Editing a helical minibinder against a DUF7673 family protein

A lone arginine stood among aspartates and glutamates at the binding site of the target, a DUF7673 family protein from Gammaproteobacteria. The structures and binding effects described here were all computed, and nothing was measured.

Target sequence: MATQPNQQSNRKQAQALVRSLVDLAMGDTGAASAAAQVLLSCYDGSSFHLCIRDMCVLDKQHYQAALLLINLRVLDGIEPQELFDDYKLFPKIAERWKDHLHYQVRGNDHG

Starting binder sequence: SKREYIRKDIRMKADKIRHYTRAVRDIAAGKYGDPDSPGAQENIARLKRIIRRFARLIAAHQEELA

In silico complex, binder last:
């Protein structure tokens, strides 16, 4: 059995919750940077580092979505860009936020 | 371009595979406690699953680039 029904339902739930974080990160509210930090740390952790203090400004709904994403990334190795078809989405989020977050230029990708 | 994104994604996943492979080796060598404990063995199994998952994603990317 390649796919279980429970896993498919959890993936759709994960897509919706991570979408809510993406929408927050691309908005203009004071919590946008916190959502972006979570997303980008899971997308490219060598470049973007998660900060717990920044997560304190997330409302409960978005905090729970962030915890789900962190669990997917840490426990299952599922990266957030896998949940979307638009390959430009996460590079766009990264470009918007790289000058404003806890960002380190020390990955294996330096050329 | 989409091809540049895919090539970068392959490099990022290859780096993660190297990192996780080192972690599995370190756990098995006892650097983080008894390597035969159920917890250590469960972690090794989980990391190997993630390594295989990234390897499959890389292979799919390479097929798309061919």

The 66-residue binder presented two helices. Its first ran past the target's Tyr87, Asp44, Glu79 and that arginine, Arg73, while its second lay along the target from Val74 to Glu82. Each variant was made from the current lead, initially the starting design, and compared with it. Edits always refer to the binder.

The first variant was Y5H/M12I/L57A. Binder Tyr5 had rested against target Tyr87 and Pro91, Met12 had leaned on Asp44, and Leu57 had grazed Glu82. It ranked worse and was dropped. No reliable bound arrangement emerged, so contacts could not explain the result.

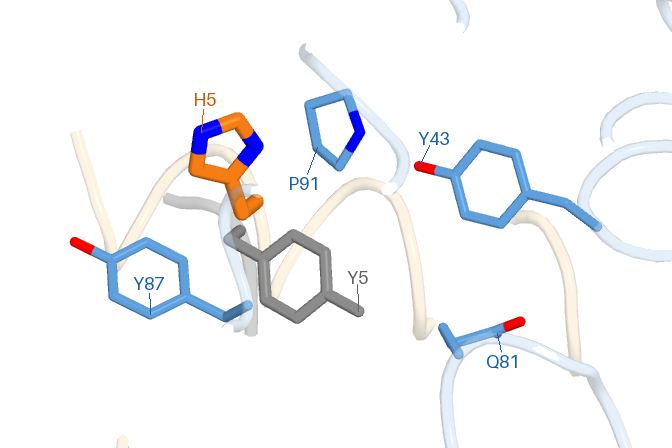
Y5H near target Tyr87 and Pro91, with the old side chain gray, the new one orange and target residues blue. Throughout, dashed lines are the polar contacts of just the one model drawn; only those that persist from model to model count as bonds in the text.

In D9Q/D15L/R53Q, binder Asp9 had sat near the like charge of target Glu79, and Asp15 had no steady partner. Binder Arg53 had hydrogen-bonded to the target's Gly77 backbone, touched Ile78 and paired with Glu82. Predicted affinity was higher, and this became the current lead. Gln9 lay against target Gln81 and hydrogen-bonded to it, Gln53 bonded to the Asp76 and Gly77 backbone, and Leu15 stayed clear. Binder Lys13 picked up a salt bridge to Glu82. Relief of repulsion near Glu79 plausibly contributed, though no edit was tested alone.

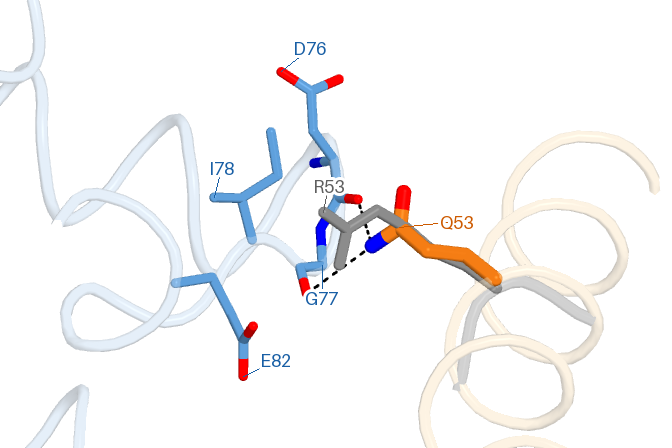
R53Q beside target Asp76, Gly77, Ile78 and Glu82.

K13T/K16E/R46Y/F54Y involved both helices. The binder's Lys13 had paired with target Glu79 and Glu82, and its Lys16 with Glu79 while pressing against Arg73. Its Arg46 had bonded to the Val74 and Leu75 backbone, and its Phe54 had covered Glu79. By the model, the variant was far less likely to bind, and its placement was uncertain. Losing both lysines beside Glu79 may have outweighed any benefit of an acid near Arg73.

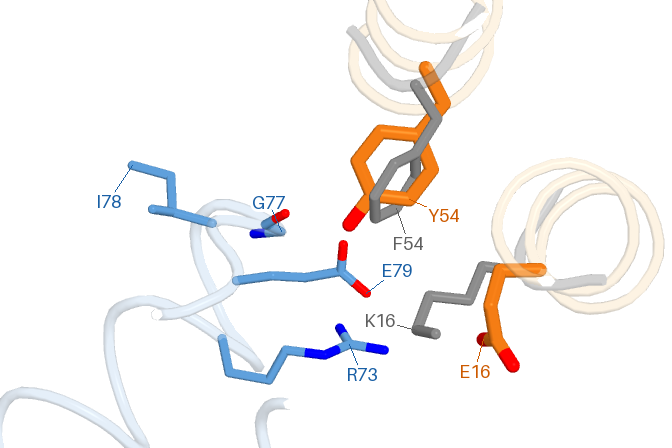
K16E and F54Y near target Arg73, Gly77 and Glu79, with the variant laid onto the earlier design's pose.

Next came K2L/K8N/Q9N/R46M. On the binder, Lys2 had touched target Tyr87, Lys8 had brushed Asp44, Gln9 had bonded to Gln81, and Arg46 had held the Val74 and Leu75 backbone. The set was predicted to impair binding severely. No dependable complex was obtained, although methionine's side chain could not have supplied arginine's hydrogen bonds.

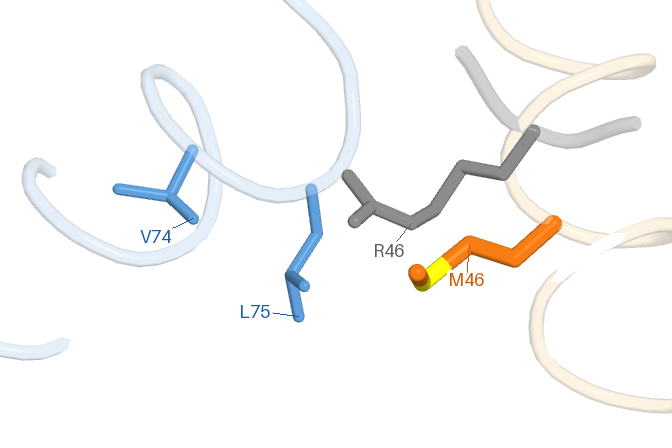
R46M beside target Val74 and Leu75.

K8H/M12I/K16D/L57K replaced the binder's Lys8 and Met12, both by target Asp44, its Lys16, between Arg73 and Glu79, and its Leu57, at the edge of Glu82. The variant ranked better, and all four edits were carried forward. Asp16 formed a salt bridge with target Arg73, while Lys57 paired with Glu79 and Glu82 and bonded to the Gly77 backbone. Ile12 still met Asp44, and His8 remained peripheral. Binder Phe54 gained contact with Arg73, and Lys13 let go of Glu82. Better charge matching at positions 16 and 57 was a likely reason, but the contributions were not separated.

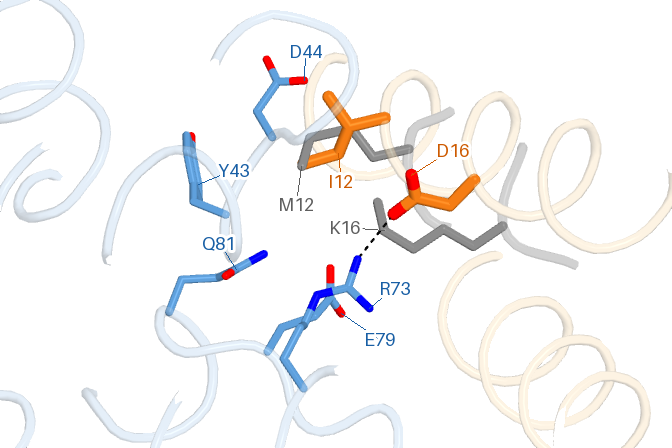
K16D and M12I near target Tyr43, Asp44, Arg73 and Glu79.

From this lead came K2R/Q9M/D16E. Binder Lys2 had lain on target Tyr87, Gln9 had hydrogen-bonded to Tyr43 and Gln81, and Asp16 had paired with Arg73. Predicted affinity was lower. Arg2 and Glu16 preserved the old contacts, whereas Met9 met the same partners without hydrogen bonds. That loss, or a poorer fit of the longer acid, may have been responsible.

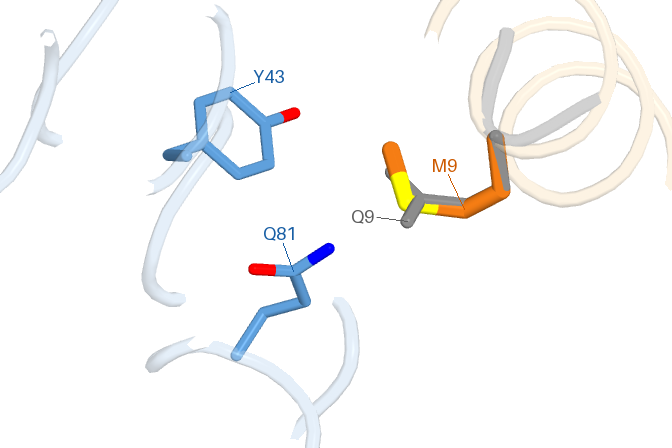
Q9M beside target Tyr43 and Gln81.

K2N/I12V/D16N altered the binder residues facing target Tyr87, Asp44 and Arg73, respectively. These edits were expected to hurt greatly. Each new residue kept its partner, but Asn16 offered Arg73 a hydrogen bond in place of a salt bridge, and binder Gln53 lost its hold on Asp76 and Gly77. The missing charge was a plausible cause, perhaps compounded by the shorter side chains at 2 and 12.

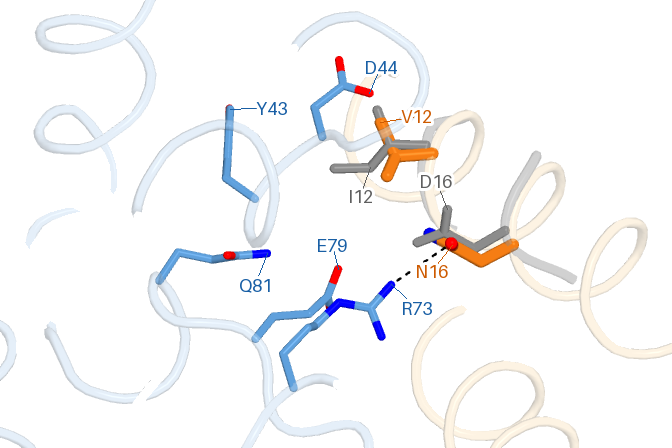
I12V and D16N near target Asp44, Arg73 and Glu79.

Before H8D/H19L/I50N/F54H, binder His8 had skimmed target Tyr43 and Asp44, and His19 had no regular contact. Binder Ile50 had covered Gly77, and Phe54 had spanned Arg73, Gly77 and Glu79. The variant ranked far worse. Asn50 and His54 made only glancing contact, and Asp8 sat near the like charge of Asp44. Glycine leaves the target backbone exposed, and the polar replacements probably covered it poorly.

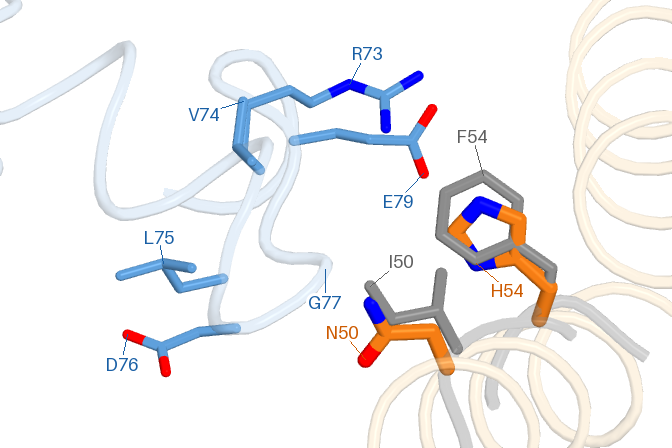
F54H and I50N along target Arg73 to Gly77, and Glu79.

K2E/D16H/K57L changed binder Lys2, on target Tyr87, together with Asp16 and Lys57, the salt-bridge partners of Arg73 and of Glu79 and Glu82. Predicted affinity fell sharply. Glu2 still touched Tyr87, but His16 only hydrogen-bonded to Arg73, and Leu57 scarcely reached Glu82. This supported the inference that the charge pairs mattered.

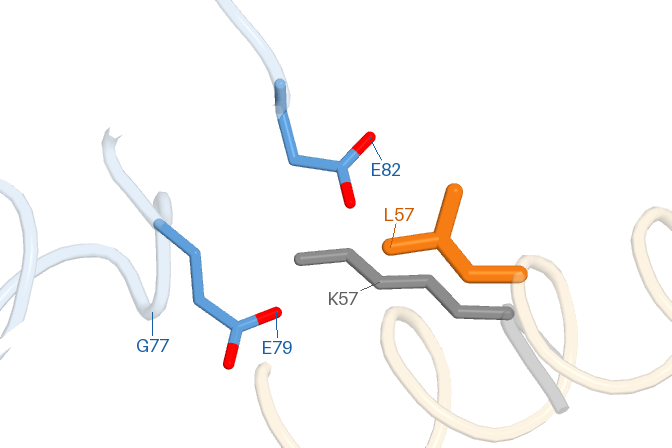
K57L beside target Gly77, Glu79 and Glu82.

In H8M/D16N/R49L/Q53V, binder His8 had been loosely near target Tyr43 and Asp44, and Arg49 near Leu75. Binder Asp16 had paired with Arg73, and Gln53 had bonded to the Asp76 backbone while resting on Gly77. The model made this variant less likely to bind. Met8 stayed marginal, Leu49 found no steady partner, Asn16 only hydrogen-bonded to Arg73, and Val53 merely brushed the target. Weaker polar contacts offered a likely explanation. The drop was smaller than in the earlier D16N variant, so the accompanying edits mattered too.

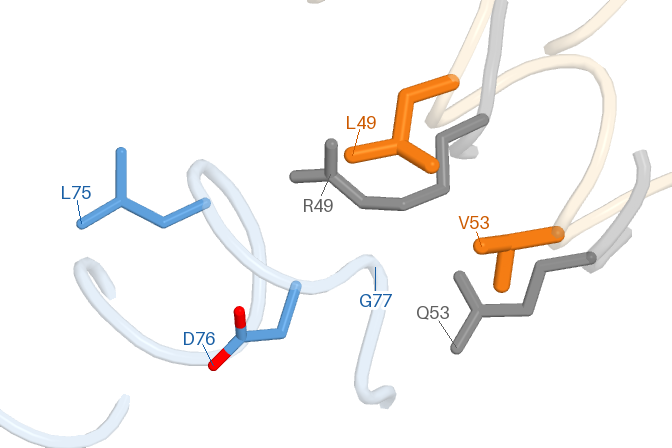
Q53V and R49L beside target Leu75, Asp76 and Gly77.

Y5I/R46W/I50L/F54R exchanged the binder's Tyr5, on target Tyr87 and Pro91, its Arg46, on Val74 and Leu75, and its Ile50 and Phe54, over Gly77. The combination was predicted to impair binding. Ile5 retained its partners and Trp46 bonded to the Leu75 backbone, but Leu50 sat loosely. Arg54 bonded to the Gly77 backbone while bringing positive charge near target Arg73. Binder Tyr20 lost its hydrogen bond to Arg73, and Lys57 its bridge to Glu79, suggesting that the new arginine disturbed its neighbours.

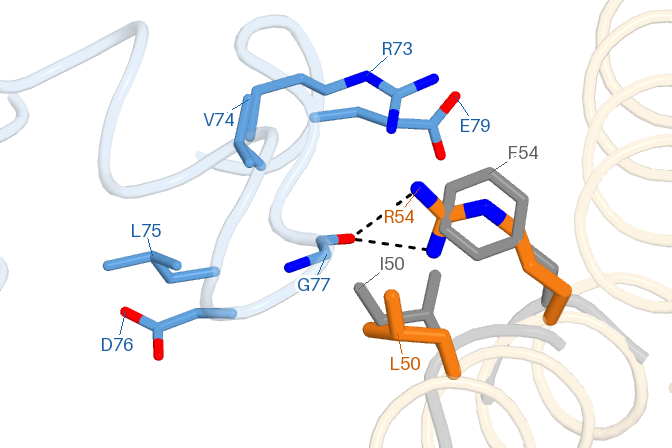
F54R and I50L near target Arg73, Gly77 and Glu79.

H8D/R11A/F54Y combined edits at binder His8, lightly touching the target, and Arg11, without steady contact, with one at Phe54, across target Arg73, Gly77 and Glu79. It ranked worse. Neither Asp8 nor Ala11 engaged the target. Tyr54 added hydrogen bonds to Arg73 and the Gly77 backbone, yet binder Gln53 lost its contacts with Asp76 and Gly77. The hydroxyl may have been accommodated at the expense of the surrounding fit.

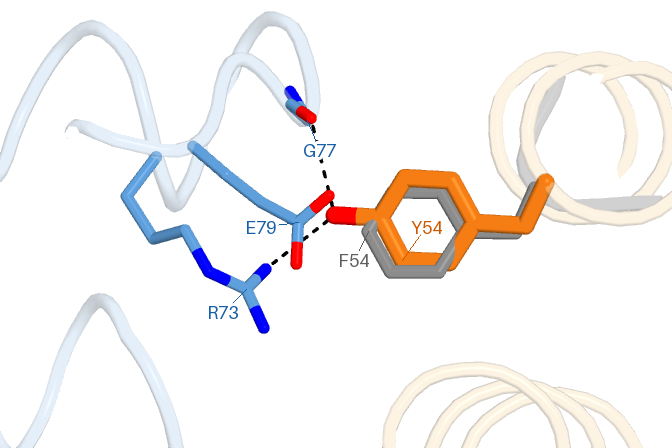
F54Y beside target Arg73, Gly77 and Glu79.

For S1D/Y5H/Y20F/K57E, binder Ser1 had grazed target Tyr87, Tyr5 had covered Tyr87 and Pro91, Tyr20 had bonded to Arg73, and Lys57 had bridged Glu79 and Glu82. Predicted affinity was much lower. Glu57 faced both target glutamates, Phe20 lacked the hydroxyl for Arg73, His5 lost Pro91, and Asp1 made no lasting contact. Repulsion at 57 probably added to these other losses.

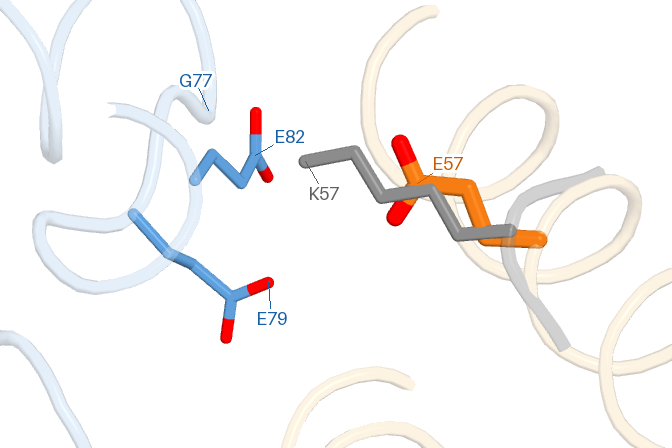
K57E beside target Gly77, Glu79 and Glu82.

S1Y/K2M/Y5M/F54A edited the binder's N-terminal residues around target Tyr87, along with the ring lying across Arg73, Gly77 and Glu79. Binding was far less likely, by the model, which could not settle on a placement. Removing aromatic surface from both helices was a possible cause, with no contacts to confirm it.

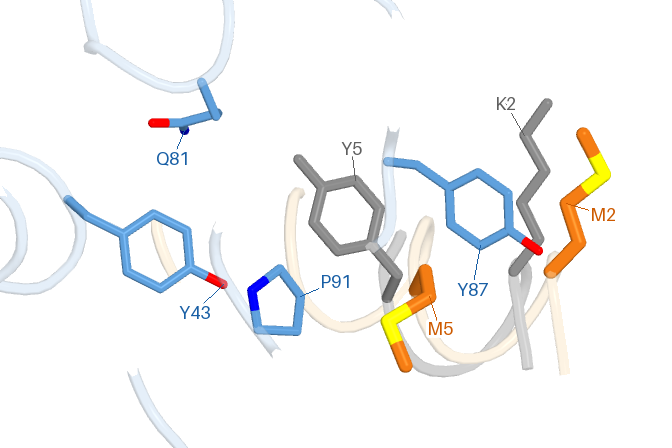
Y5M and K2M near target Tyr87 and Pro91.

Q9W/R46H/I50K replaced binder Gln9, bonded to target Tyr43 and Gln81, Arg46, against Val74 and Leu75, and Ile50, on Gly77. The edits were expected to hurt substantially. Trp9 bonded to Tyr43 and reached Tyr87 but lost Gln81, His46 kept arginine's contacts, and Lys50 bonded to the Val74 backbone instead of covering Gly77. The new contacts apparently failed to make up for those lost, though they did not explain the size of the drop.

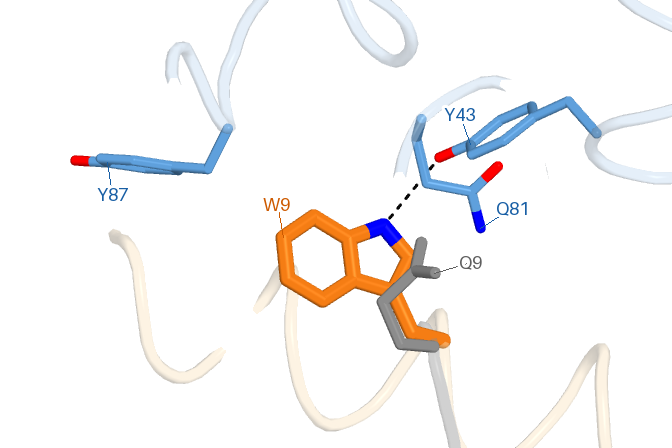
Q9W among target Tyr43, Gln81 and Tyr87.

In S1G/Q9R/R49E/K57R, binder Ser1 and Arg49 had only skirted target Tyr87 and Leu75. Binder Gln9 had bonded to Tyr43 and Gln81, and Lys57 to Gly77, Glu79 and Glu82. This variant ranked far worse. Arg9 and Arg57 both paired with Glu79, and Arg57 with Glu82, while Gly1 and Glu49 made little or no contact. Hydrogen bonds to Gln81 and Gly77 disappeared, as did binder Gln53's bond to Asp76. Complementary charge seemed insufficient without a matching shape.

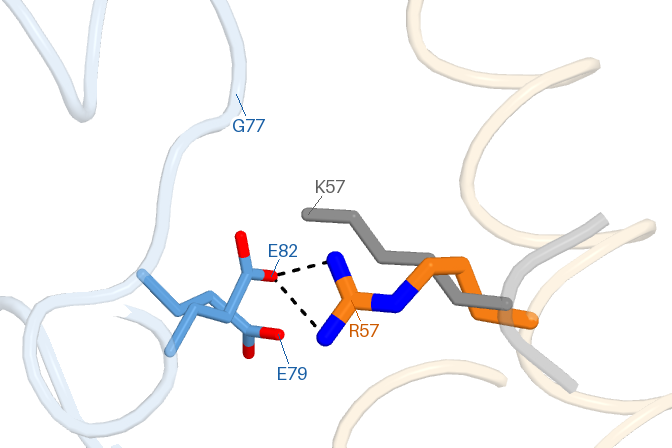
K57R beside target Gly77, Glu79 and Glu82.

Y5H/K13Y/D16V changed binder Tyr5, on target Tyr87 and Pro91, and Lys13 and Asp16, paired with Glu79 and Arg73. It was predicted to impair binding greatly. No trustworthy complex was available to inspect, but neither tyrosine nor valine could have maintained those salt bridges.

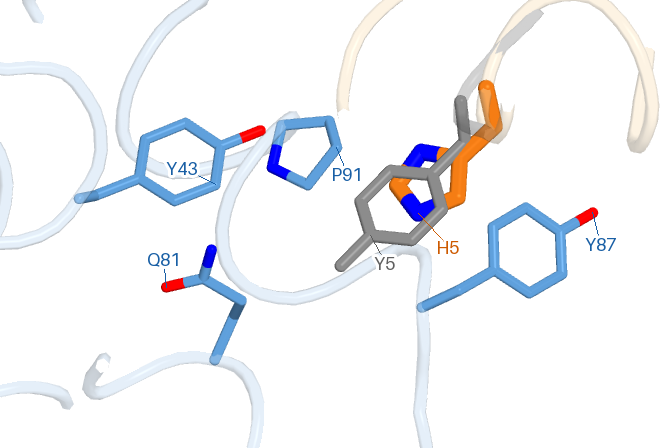
Y5H near target Tyr87 and Pro91, with the variant laid onto the earlier design's pose.

The best design overall was the fifth variant, carrying K8H/D9Q/M12I/D15L/K16D/R53Q/L57K. It ranked far better than the start, and its interface was predicted with confidence.

Final binder sequence: SKREYIRHQIRIKALDIRHYTRAVRDIAAGKYGDPDSPGAQENIARLKRIIRQFARKIAAHQEELA

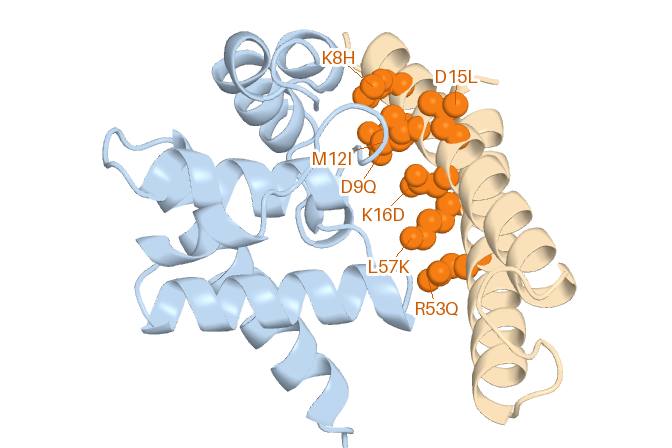
The whole final complex, with the target pale blue, the binder pale orange and side chains that differ from the start as orange spheres.

Because edits came in groups, preferences at single positions remained inferences. The predictions favored locally matched charges: aspartate at binder position 16 for target Arg73, supported by Tyr20, and lysines at 13 and 57 for the Glu79 and Glu82 patch. They favored neutral glutamines at 9, for target Tyr43 and Gln81, and at 53, for the Asp76 backbone. Hydrophobic Ile50 and Phe54 on the binder covered target Gly77, with Arg46 holding the Val74 backbone. Along the binder's first helix, Ile12 met target Asp44, and Lys2 and Tyr5 met Tyr87.

The predictions disfavored variants that neutralized or lengthened the acid at 16, removed the lysines at 13 or 57, placed like charges together, or put polar side chains at 50 or 54. Added hydrogen bonds or salt bridges did not raise predicted affinity in variants that also gave up the contacts around target Asp76 and Gly77.